# An antibody Fv against Sm D1, side chain by side chain

Our target was the Sm domain of the probable small nuclear ribonucleoprotein Sm D1 from Caenorhabditis elegans: KLVRFLMKLSHETVNIELKNGTQVSGTIMGVDVAMNTHLRAVSMTVKNKEPVKLDTLSIRGNNIRYIILPDPL

Our starting binder was an antibody Fv: VH: QVQLVQSGAEVKKPGASVKVSCKASGYTLTFAIINWVRQAPGQGLEWMGEIRFYNGDTYYDEKFQGRVTMTRDTSISTAYMELSRLRSDDTAVYYCARNSIPTKPQFKYWGQGTTVTVSS VL: DIQMTQSPSFLSASVGDRVTITCRASQSVSNWLAWYQQKPEKAPKRLIYKISNLDSGVPSRFSGSGSGTEFTLTISSLQPEDFATYYCQQSYGSTVTFGQGTKLEIK

The two are predicted to dock like this:
């Protein structure tokens, strides 16, 4: 069910593509039903710019276009 | 099991609109991204756009911008694709398709297709 | 848009043959490339995702390879049930595009 899907995302290292093309790589600490996503160990790349490292990042679900998992779940 | 069941065949006149439905079952739709792909007779596959089920956001291929509207009704687990100002070259089979998770589109699950015929 | 070009458009081969279908992208699509099989009057069936990962239930005679802009689908020993049209598909860009298709006929 929904809770089990969200639990599978916790502790996964993912790439997230935002609506504006920004690429975010990081390890999921939590995801809610609105897809608001908390990450740690983040590398964020704004289109045509150098990557930025962040300890943590919180992303509003409405900014996410895709979540890209490292392996099939 | 994930299933995508589409509405039945339609015959339309040029200038009319058609609205095709795609009802999903099996998995929760909260994070689903429903894509629409069409195929004209004897032709290849053409992506039309996508709709994100949880917030209704859409992305349309430029070719269909201004003529296509994709919507969804979360209460009945159904996505819709409406194409307006139909032309004879819109005659095609229209498919809904999705992946099992909200990732970039590589479509594991497909509806059975809906034939839309546009003729005078 | 990223254009996908398949070759050949049409292929005739015998049961047991090794068949290779090529897909070329107009720009790099990273690993966001999938292959589909479509039989007449049926929806496409995904065979391969992310260049080389076979879907469950797909026979091991199917394989995918390539990188960047050039990709191949190989059927190592063609079987009668492989008569179909094959499509490549990229999803790297902001839009999805398919190759024009390769119709495979069995002699």
């Amino acid at each position: 069910k929904l809770v089990r899907f969200l639990m599978k995302l916790s502790h996964e290292t993912v790439n997230i593509e935002l609506k504006n093309g920004t690429q975010v790589s990081g390890t999921i600490m939590g995801v809610d039903v609105a897809m608001n996503t908390h990450l740690r160990a983040v590398s964020m790349t704004v289109k045509n710019k150098e990557p930025v490292k962040l300890d943590t990042l919180s992303i509003r679900g409405n900014n996410i276009r895709y979540i890209i998992l490292p392996d099939p779940l | 099991q994930v299933q995508l069941v589409q509405s039945g065949a339609e015959v339309k006149k040029p200038g009319a609109s058609v609205k095709v439905s795609c009802k999903a079952s099996g998995y929760t739709l909260t994070f689903a991204i429903i894509n629409w792909v069409r195929q004209a007779p004897g032709q290849g596959l053409e992506w039309m756009g996508e709709i994100r089920f949880y917030n209704g956001d859409t992305y349309y291929d430029e070719k269909f911008q201004g003529r296509v509207t994709m919507t969804r009704d979360t209460s009945i687990s159904t996505a819709y694709m409406e194409l307006s100002r139909l032309r004879s070259d819109d005659t095609a089979v229209y498919y809904c398709a999705r992946n099992s998770i909200p990732t970039k589109p590589q479509f594991k699950y497909w509806g059975q297709g809906t034939t839309v015929t546009v003729s005078s | 848009d990223i254009q996908m070009t398949q070759s050949p458009s049409f292929l005739s081969a015998s049961v047991g043959d090794r068949v290779t279908i090529t897909c070329r992208a107009s720009q790099s699509v990273s690993n966001w490339l999938a292959w589909y099989q479509q039989k007449p009057e049926k929806a496409p069936k995904r065979l391969i995702y992310k260049i080389s990962n076979l879907d469950s239930g797909v026979p091991s005679r199917f394989s995918g390879s390539g990188s960047g802009t050039e990709f191949t689908l190989t059927i190592s020993s063609l079987q009668p049930e492989d008569f179909a049209t094959y499509y490549c598909q990229q999803s790297y860009g902001s839009t999805v595009t398919f190759g024009q298709g390769t119709k495979l006929e069995i002699k």

The site offered hydrophobic side chains on a helix (Leu2, Phe5, Leu9) and on strands (Met35, Tyr66, Ile67, Ile68), along with charges at Glu17, Lys19, Arg65 and Asp71.

Target residues carry no prefix, while H: and L: mark the binder's heavy and light chains. Numbering is sequential along each chain shown. Every structure and binding effect here was computed, not measured. Each variant was built on and compared with the template, the best design up to that point.

## Around the heavy and light chain loops

The starting design had no reliable modeled pose, so we could not say what its residues touched. The first variant, H:Arg52Trp + H:Thr103Met + L:Lys50Glu, put larger hydrophobic groups into CDR-H2 and CDR-H3 and reversed a charge in CDR-L2. Carrying these, the binder was predicted to attach less firmly. Its pose was uncertain too, leaving no contacts to explain the loss.

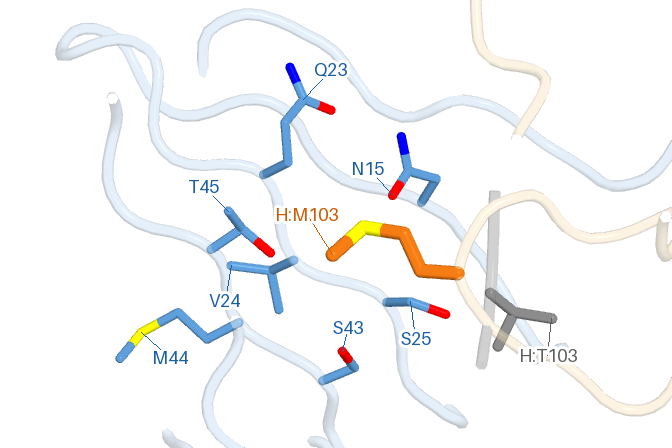
H:Thr103Met, old binder laid onto the new pose, with the old side chain gray, the new one orange, and target residues including Gln23, Val24 and Met44 blue. Here and below, any dashes link polar atoms that lie close in one sampled model; the discussion ignores those that don't recur across predictions.

Introducing H:Arg52His + H:Tyr54Leu, which shrank two CDR-H2 side chains and removed a positive charge, left predicted binding about the same. The placement stayed unresolved.

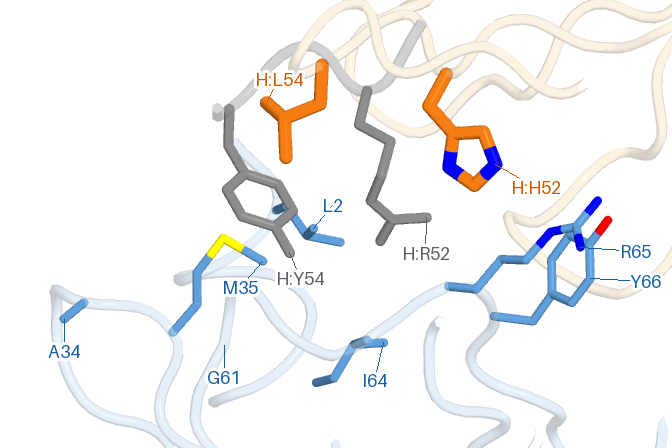
H:Arg52His + H:Tyr54Leu, with target residues including Met35, Arg65 and Tyr66.

L:Asn31Lys replaced a short amide in CDR-L1 with a long, positive side chain. When it was modeled, the complex was essentially unaffected, and no dependable pose emerged.

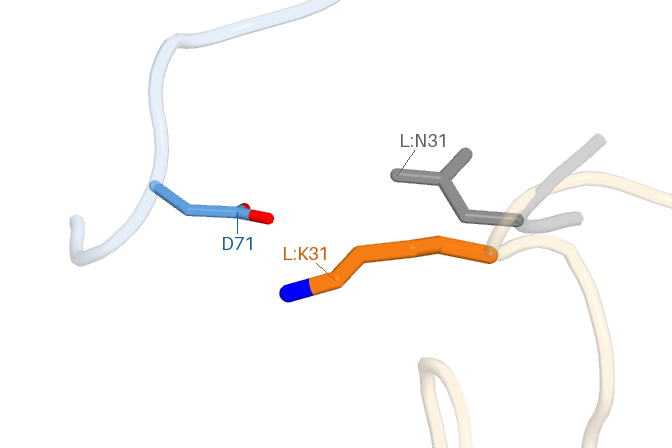
L:Asn31Lys, with the target's Asp71.

H:Lys104Arg + L:Asp55Ser + L:Ser91His kept a positive charge in CDR-H3, removed a negative one from CDR-L2 and added a ring to CDR-L3. The computed outcome was a less stable complex, with no trustworthy geometry to say why.

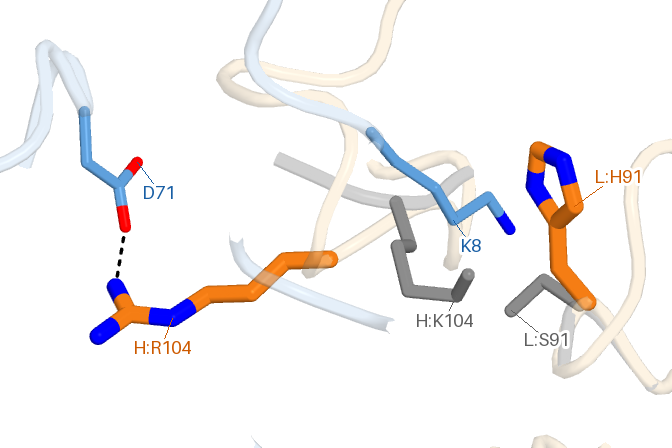
H:Lys104Arg + L:Ser91His, old binder laid onto the new pose, with the target's Lys8 and Asp71.

H:Phe31Leu + H:Arg52His + H:Tyr54Leu repeated the CDR-H2 pair and took an aromatic ring out of CDR-H1. Predicted affinity turned out lower. The pair alone had been neutral, which suggested that H:Leu31 was a liability in this poorly defined setting.

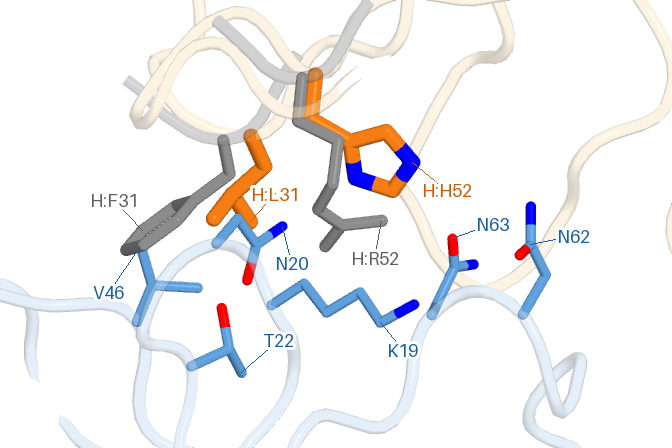
H:Phe31Leu + H:Arg52His, old binder laid onto the new pose, with target residues including Lys19 and Asn62.

H:Glu50Asp + L:Ser94Gln shortened an acid in CDR-H2 and lengthened a polar side chain in CDR-L3. Grafting them onto the template probably loosened its modeled grip, although neither residue could be placed against the target with confidence.

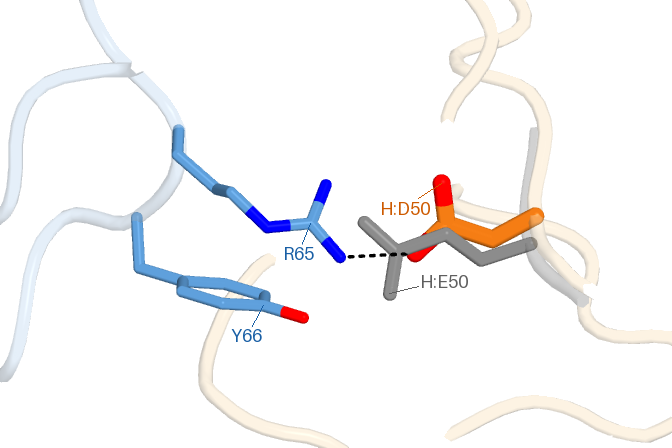
H:Glu50Asp, with the target's Arg65 and Tyr66.

H:Thr30Ile + L:Tyr49Phe removed hydroxyls from CDR-H1 and the light chain framework. Carrying both, the binder was expected to attach about as firmly as before, still in no definite orientation.

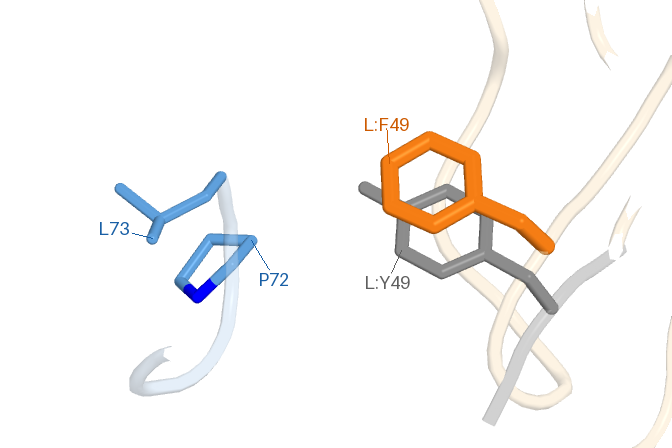
L:Tyr49Phe, with the target's Pro72 and Leu73.

Introducing H:Phe31His + H:Tyr59Asp, which made aromatic positions in CDR-H1 and CDR-H2 more polar, lowered predicted binding. Lost hydrophobic surface may have mattered, but there was no settled structure to check that against.

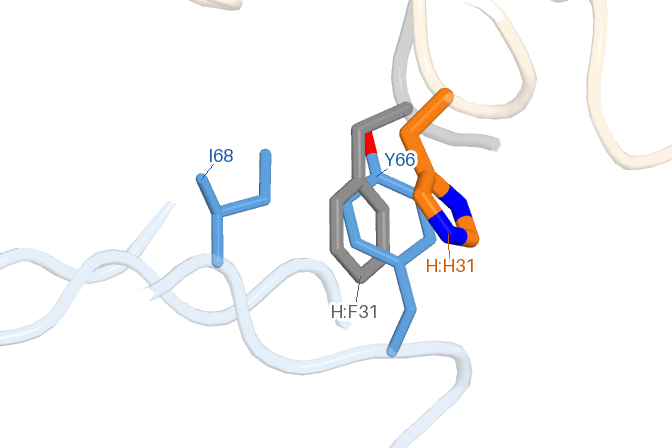
H:Phe31His, old binder laid onto the new pose, with the target's Tyr66 and Ile68.

H:Phe31Leu + H:Asp57Asn + H:Thr103Ile removed a ring, a charge and a hydroxyl across the three heavy chain loops. When this set was modeled, the complex was destabilized, for reasons the uncertain pose left open.

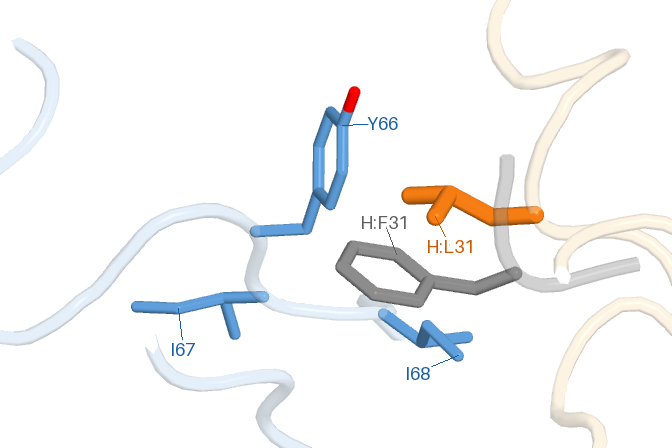
H:Phe31Leu, old binder laid onto the new pose, with the target's Tyr66, Ile67 and Ile68.

H:Ile33Glu + H:Ile101Phe + H:Lys104Phe put an acid into CDR-H1 and two aromatic rings into CDR-H3. The predicted outcome was a less stable complex, again poorly placed, and no single substitution could be blamed.

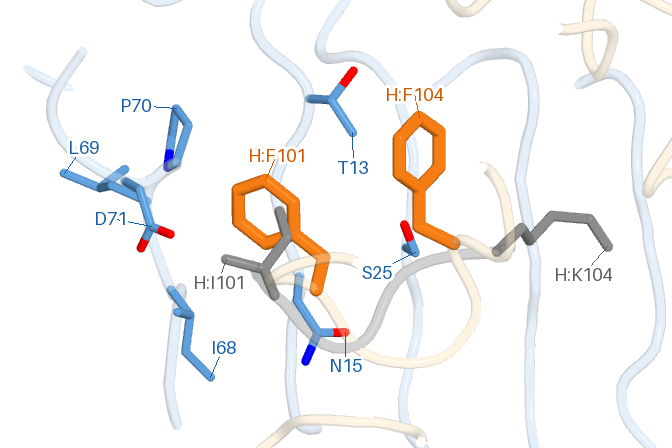
H:Ile101Phe + H:Lys104Phe, old binder laid onto the new pose, with target residues including Ile68 and Leu69.

H:Phe31Leu + H:Thr103Ser trimmed side chains in CDR-H1 and CDR-H3. Computed affinity turned out about unchanged, with the pose still undetermined. So leucine at H:31 did not always come with a loss.

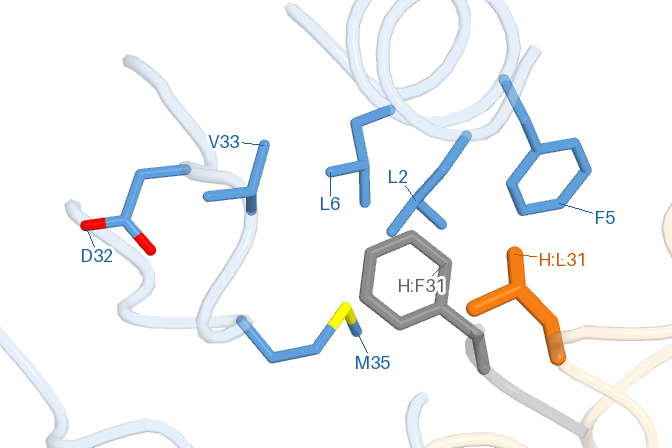
H:Phe31Leu, with target residues including Leu2, Phe5 and Met35.

## CDR-H3 and its neighbors

H:Pro102Phe exchanged a compact, backbone-constraining CDR-H3 residue, whose contacts were unknown, for a large aromatic one. Grafting it onto the template greatly improved the predicted grip, and this variant became the template.

Now we had a well-defined pose, with H:Phe102 nestled against Phe5, Ile67 and Leu69. The ring plausibly filled a hydrophobic space between helix and strand. Removing proline may also have freed the loop to lie along that strand.

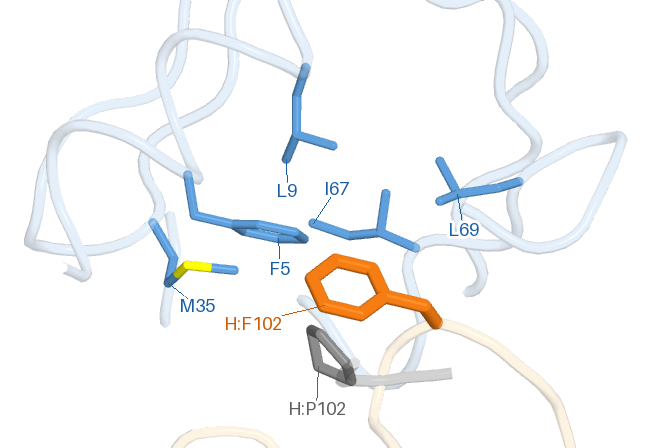
H:Pro102Phe, with the target's Phe5, Leu9, Met35, Ile67 and Leu69.

L:Trp32Phe reduced a CDR-L1 ring that rested on Ile68. Carrying it, the binder was predicted to attach slightly less firmly, so tryptophan stayed. The phenylalanine made no lasting target contact. Meanwhile H:Ile101 and H:Pro105 lost their packing against Tyr66, and H:Phe102 lost Leu69. The larger indole may have both reached the target and helped position CDR-H3.

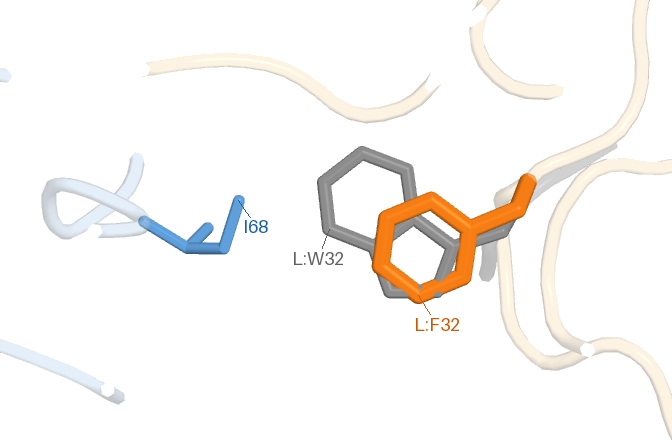
L:Trp32Phe, with the target's Ile68.

H:Lys104Arg + L:Trp32Tyr changed that same tryptophan along with a lysine that formed a salt bridge to Glu17 and lay against Tyr66 and Ile68. Introducing the pair left predicted binding essentially intact, and the template was kept.

Arginine preserved the lysine's contacts, while tyrosine only grazed Ile68. H:Ile101 lost Tyr66, but both it and H:Phe102 gained Met35. That repacking, or the arginine itself, may have offset the smaller ring.

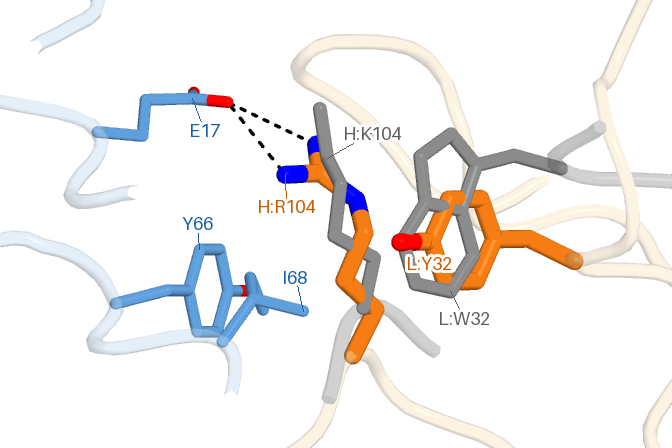
H:Lys104Arg + L:Trp32Tyr, with the target's Glu17, Tyr66 and Ile68.

Next came H:Arg52His + H:Phe102Leu + L:Ser94Asn. H:Arg52 leaned on Arg65 and hydrogen-bonded to its backbone, bringing two positive charges close together. H:Phe102 touched Phe5, Ile67 and Leu69, and the backbone of L:Ser94 hydrogen-bonded to Arg65. When the three substitutions were modeled, the complex was about as stable as before, and none was carried forward.

Histidine still lay against Arg65, without the hydrogen bond or the like charge. L:Asn94 kept the backbone bond, which needed no particular side chain. H:Leu102 retained only Phe5. Elsewhere, H:Tyr54 gained Val3, and H:Ile101 traded Tyr66 for Leu2. Reduced repulsion might have balanced thinner packing, though this variant could not separate the two.

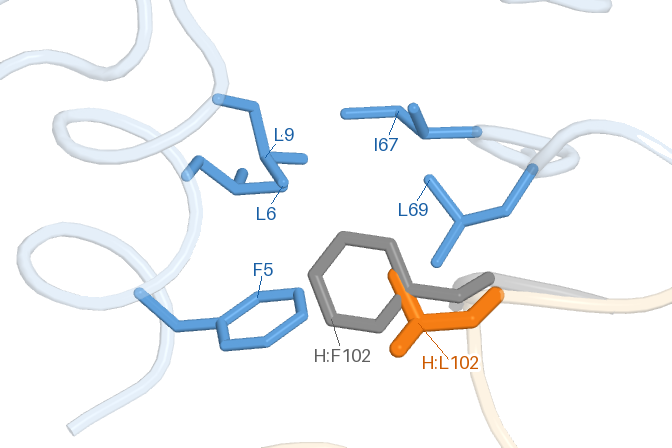
H:Phe102Leu, with the target's Phe5, Leu6, Leu9, Ile67 and Leu69.

## The N-terminal helix and the polar rim

In H:Thr28Leu + H:Phe31Leu + H:Asp57Asn, the outgoing threonine had no consistent target contact, the phenylalanine sat against Leu2, Phe5 and Met35, and the aspartate formed a salt bridge with Lys19. The computed outcome was a more stable complex, and this became the template.

H:Leu28 now reached Leu2 and Phe5, while H:Leu31 kept the ring's partners. H:Asn57 exchanged the salt bridge for a hydrogen bond to the Asn62 backbone. Around them, H:Thr30 met Leu2, H:Tyr54 hydrogen-bonded to the Gly61 backbone and H:Ile101 gained Met35, although H:Lys104 lost Ile68. Wider hydrophobic coverage of the helix was a likely contributor, but the credit belonged to the set.

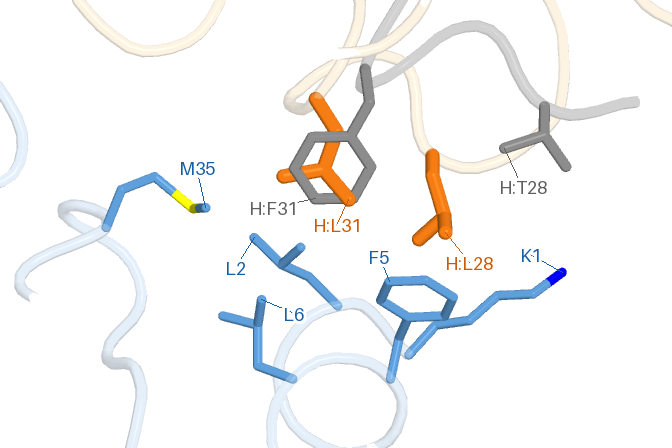
H:Thr28Leu + H:Phe31Leu, with target residues including Leu2, Phe5 and Met35.

H:Arg52His + L:Asn31Lys replaced the arginine that still pressed against Arg65 and bonded to its backbone, plus an asparagine with no regular target partner. Predicted affinity turned out slightly higher, and both were carried forward.

H:His52 kept the packing on Arg65, shedding the hydrogen bond and the like charge. L:Lys31 formed a salt bridge with Asp71, as did L:Lys50, and H:Tyr59 settled against Lys19. Better charge matching probably explained the small gain, with neither substitution isolated here. L:Asn31Lys alone had been neutral in the starting design, perhaps because a rim charge needs a seated interface before it can help.

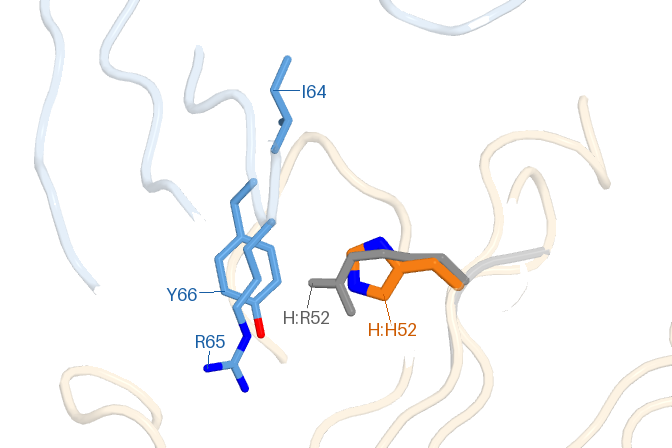
H:Arg52His, with the target's Ile64, Arg65 and Tyr66.

## The interface as a whole

That variant was the best overall, with a confidently modeled interface and far better predicted binding than the start. It carried H:Thr28Leu + H:Phe31Leu + H:Arg52His + H:Asp57Asn + H:Pro102Phe + L:Asn31Lys.

Its sequence was: VH: QVQLVQSGAEVKKPGASVKVSCKASGYLLTLAIINWVRQAPGQGLEWMGEIHFYNGNTYYDEKFQGRVTMTRDTSISTAYMELSRLRSDDTAVYYCARNSIFTKPQFKYWGQGTTVTVSS VL: DIQMTQSPSFLSASVGDRVTITCRASQSVSKWLAWYQQKPEKAPKRLIYKISNLDSGVPSRFSGSGSGTEFTLTISSLQPEDFATYYCQQSYGSTVTFGQGTKLEIK

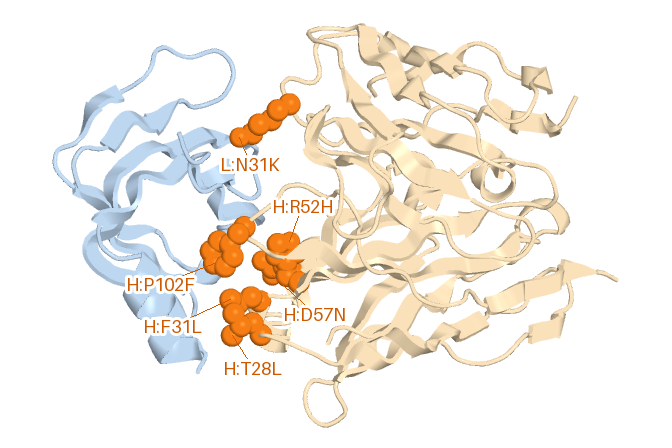
The whole final complex, with the target pale blue, the binder pale orange and side chains that differ from the start as orange spheres.

So what did this target want? Above all, the predictions favored a large hydrophobic side chain at H:102, where phenylalanine finally spanned Phe5, Leu9, Ile67 and Leu69. Leucine was tolerated in one combination but reached less. Next door, H:Ile101 paired its backbone with Ile67 and touched Met35 and Tyr66. Leucines at H:28 and H:31 covered the helix, and tryptophan at L:32 reached Ile68 better than smaller rings did.

Around that core, the models favored complementary polar groups: an acid at H:50 for Arg65 and Tyr66, lysine or arginine at H:104 for Glu17, and lysines at L:31 and L:50 for Asp71. Histidine at H:52 sat beside Arg65, and an amide at H:57 met the Asn62 backbone.

The predictions argued against proline at H:102, mildly against phenylalanine at L:32 and, more tentatively, against a positive charge crowding Arg65. They favored seating the hydrophobic center first, then matching the charges around it.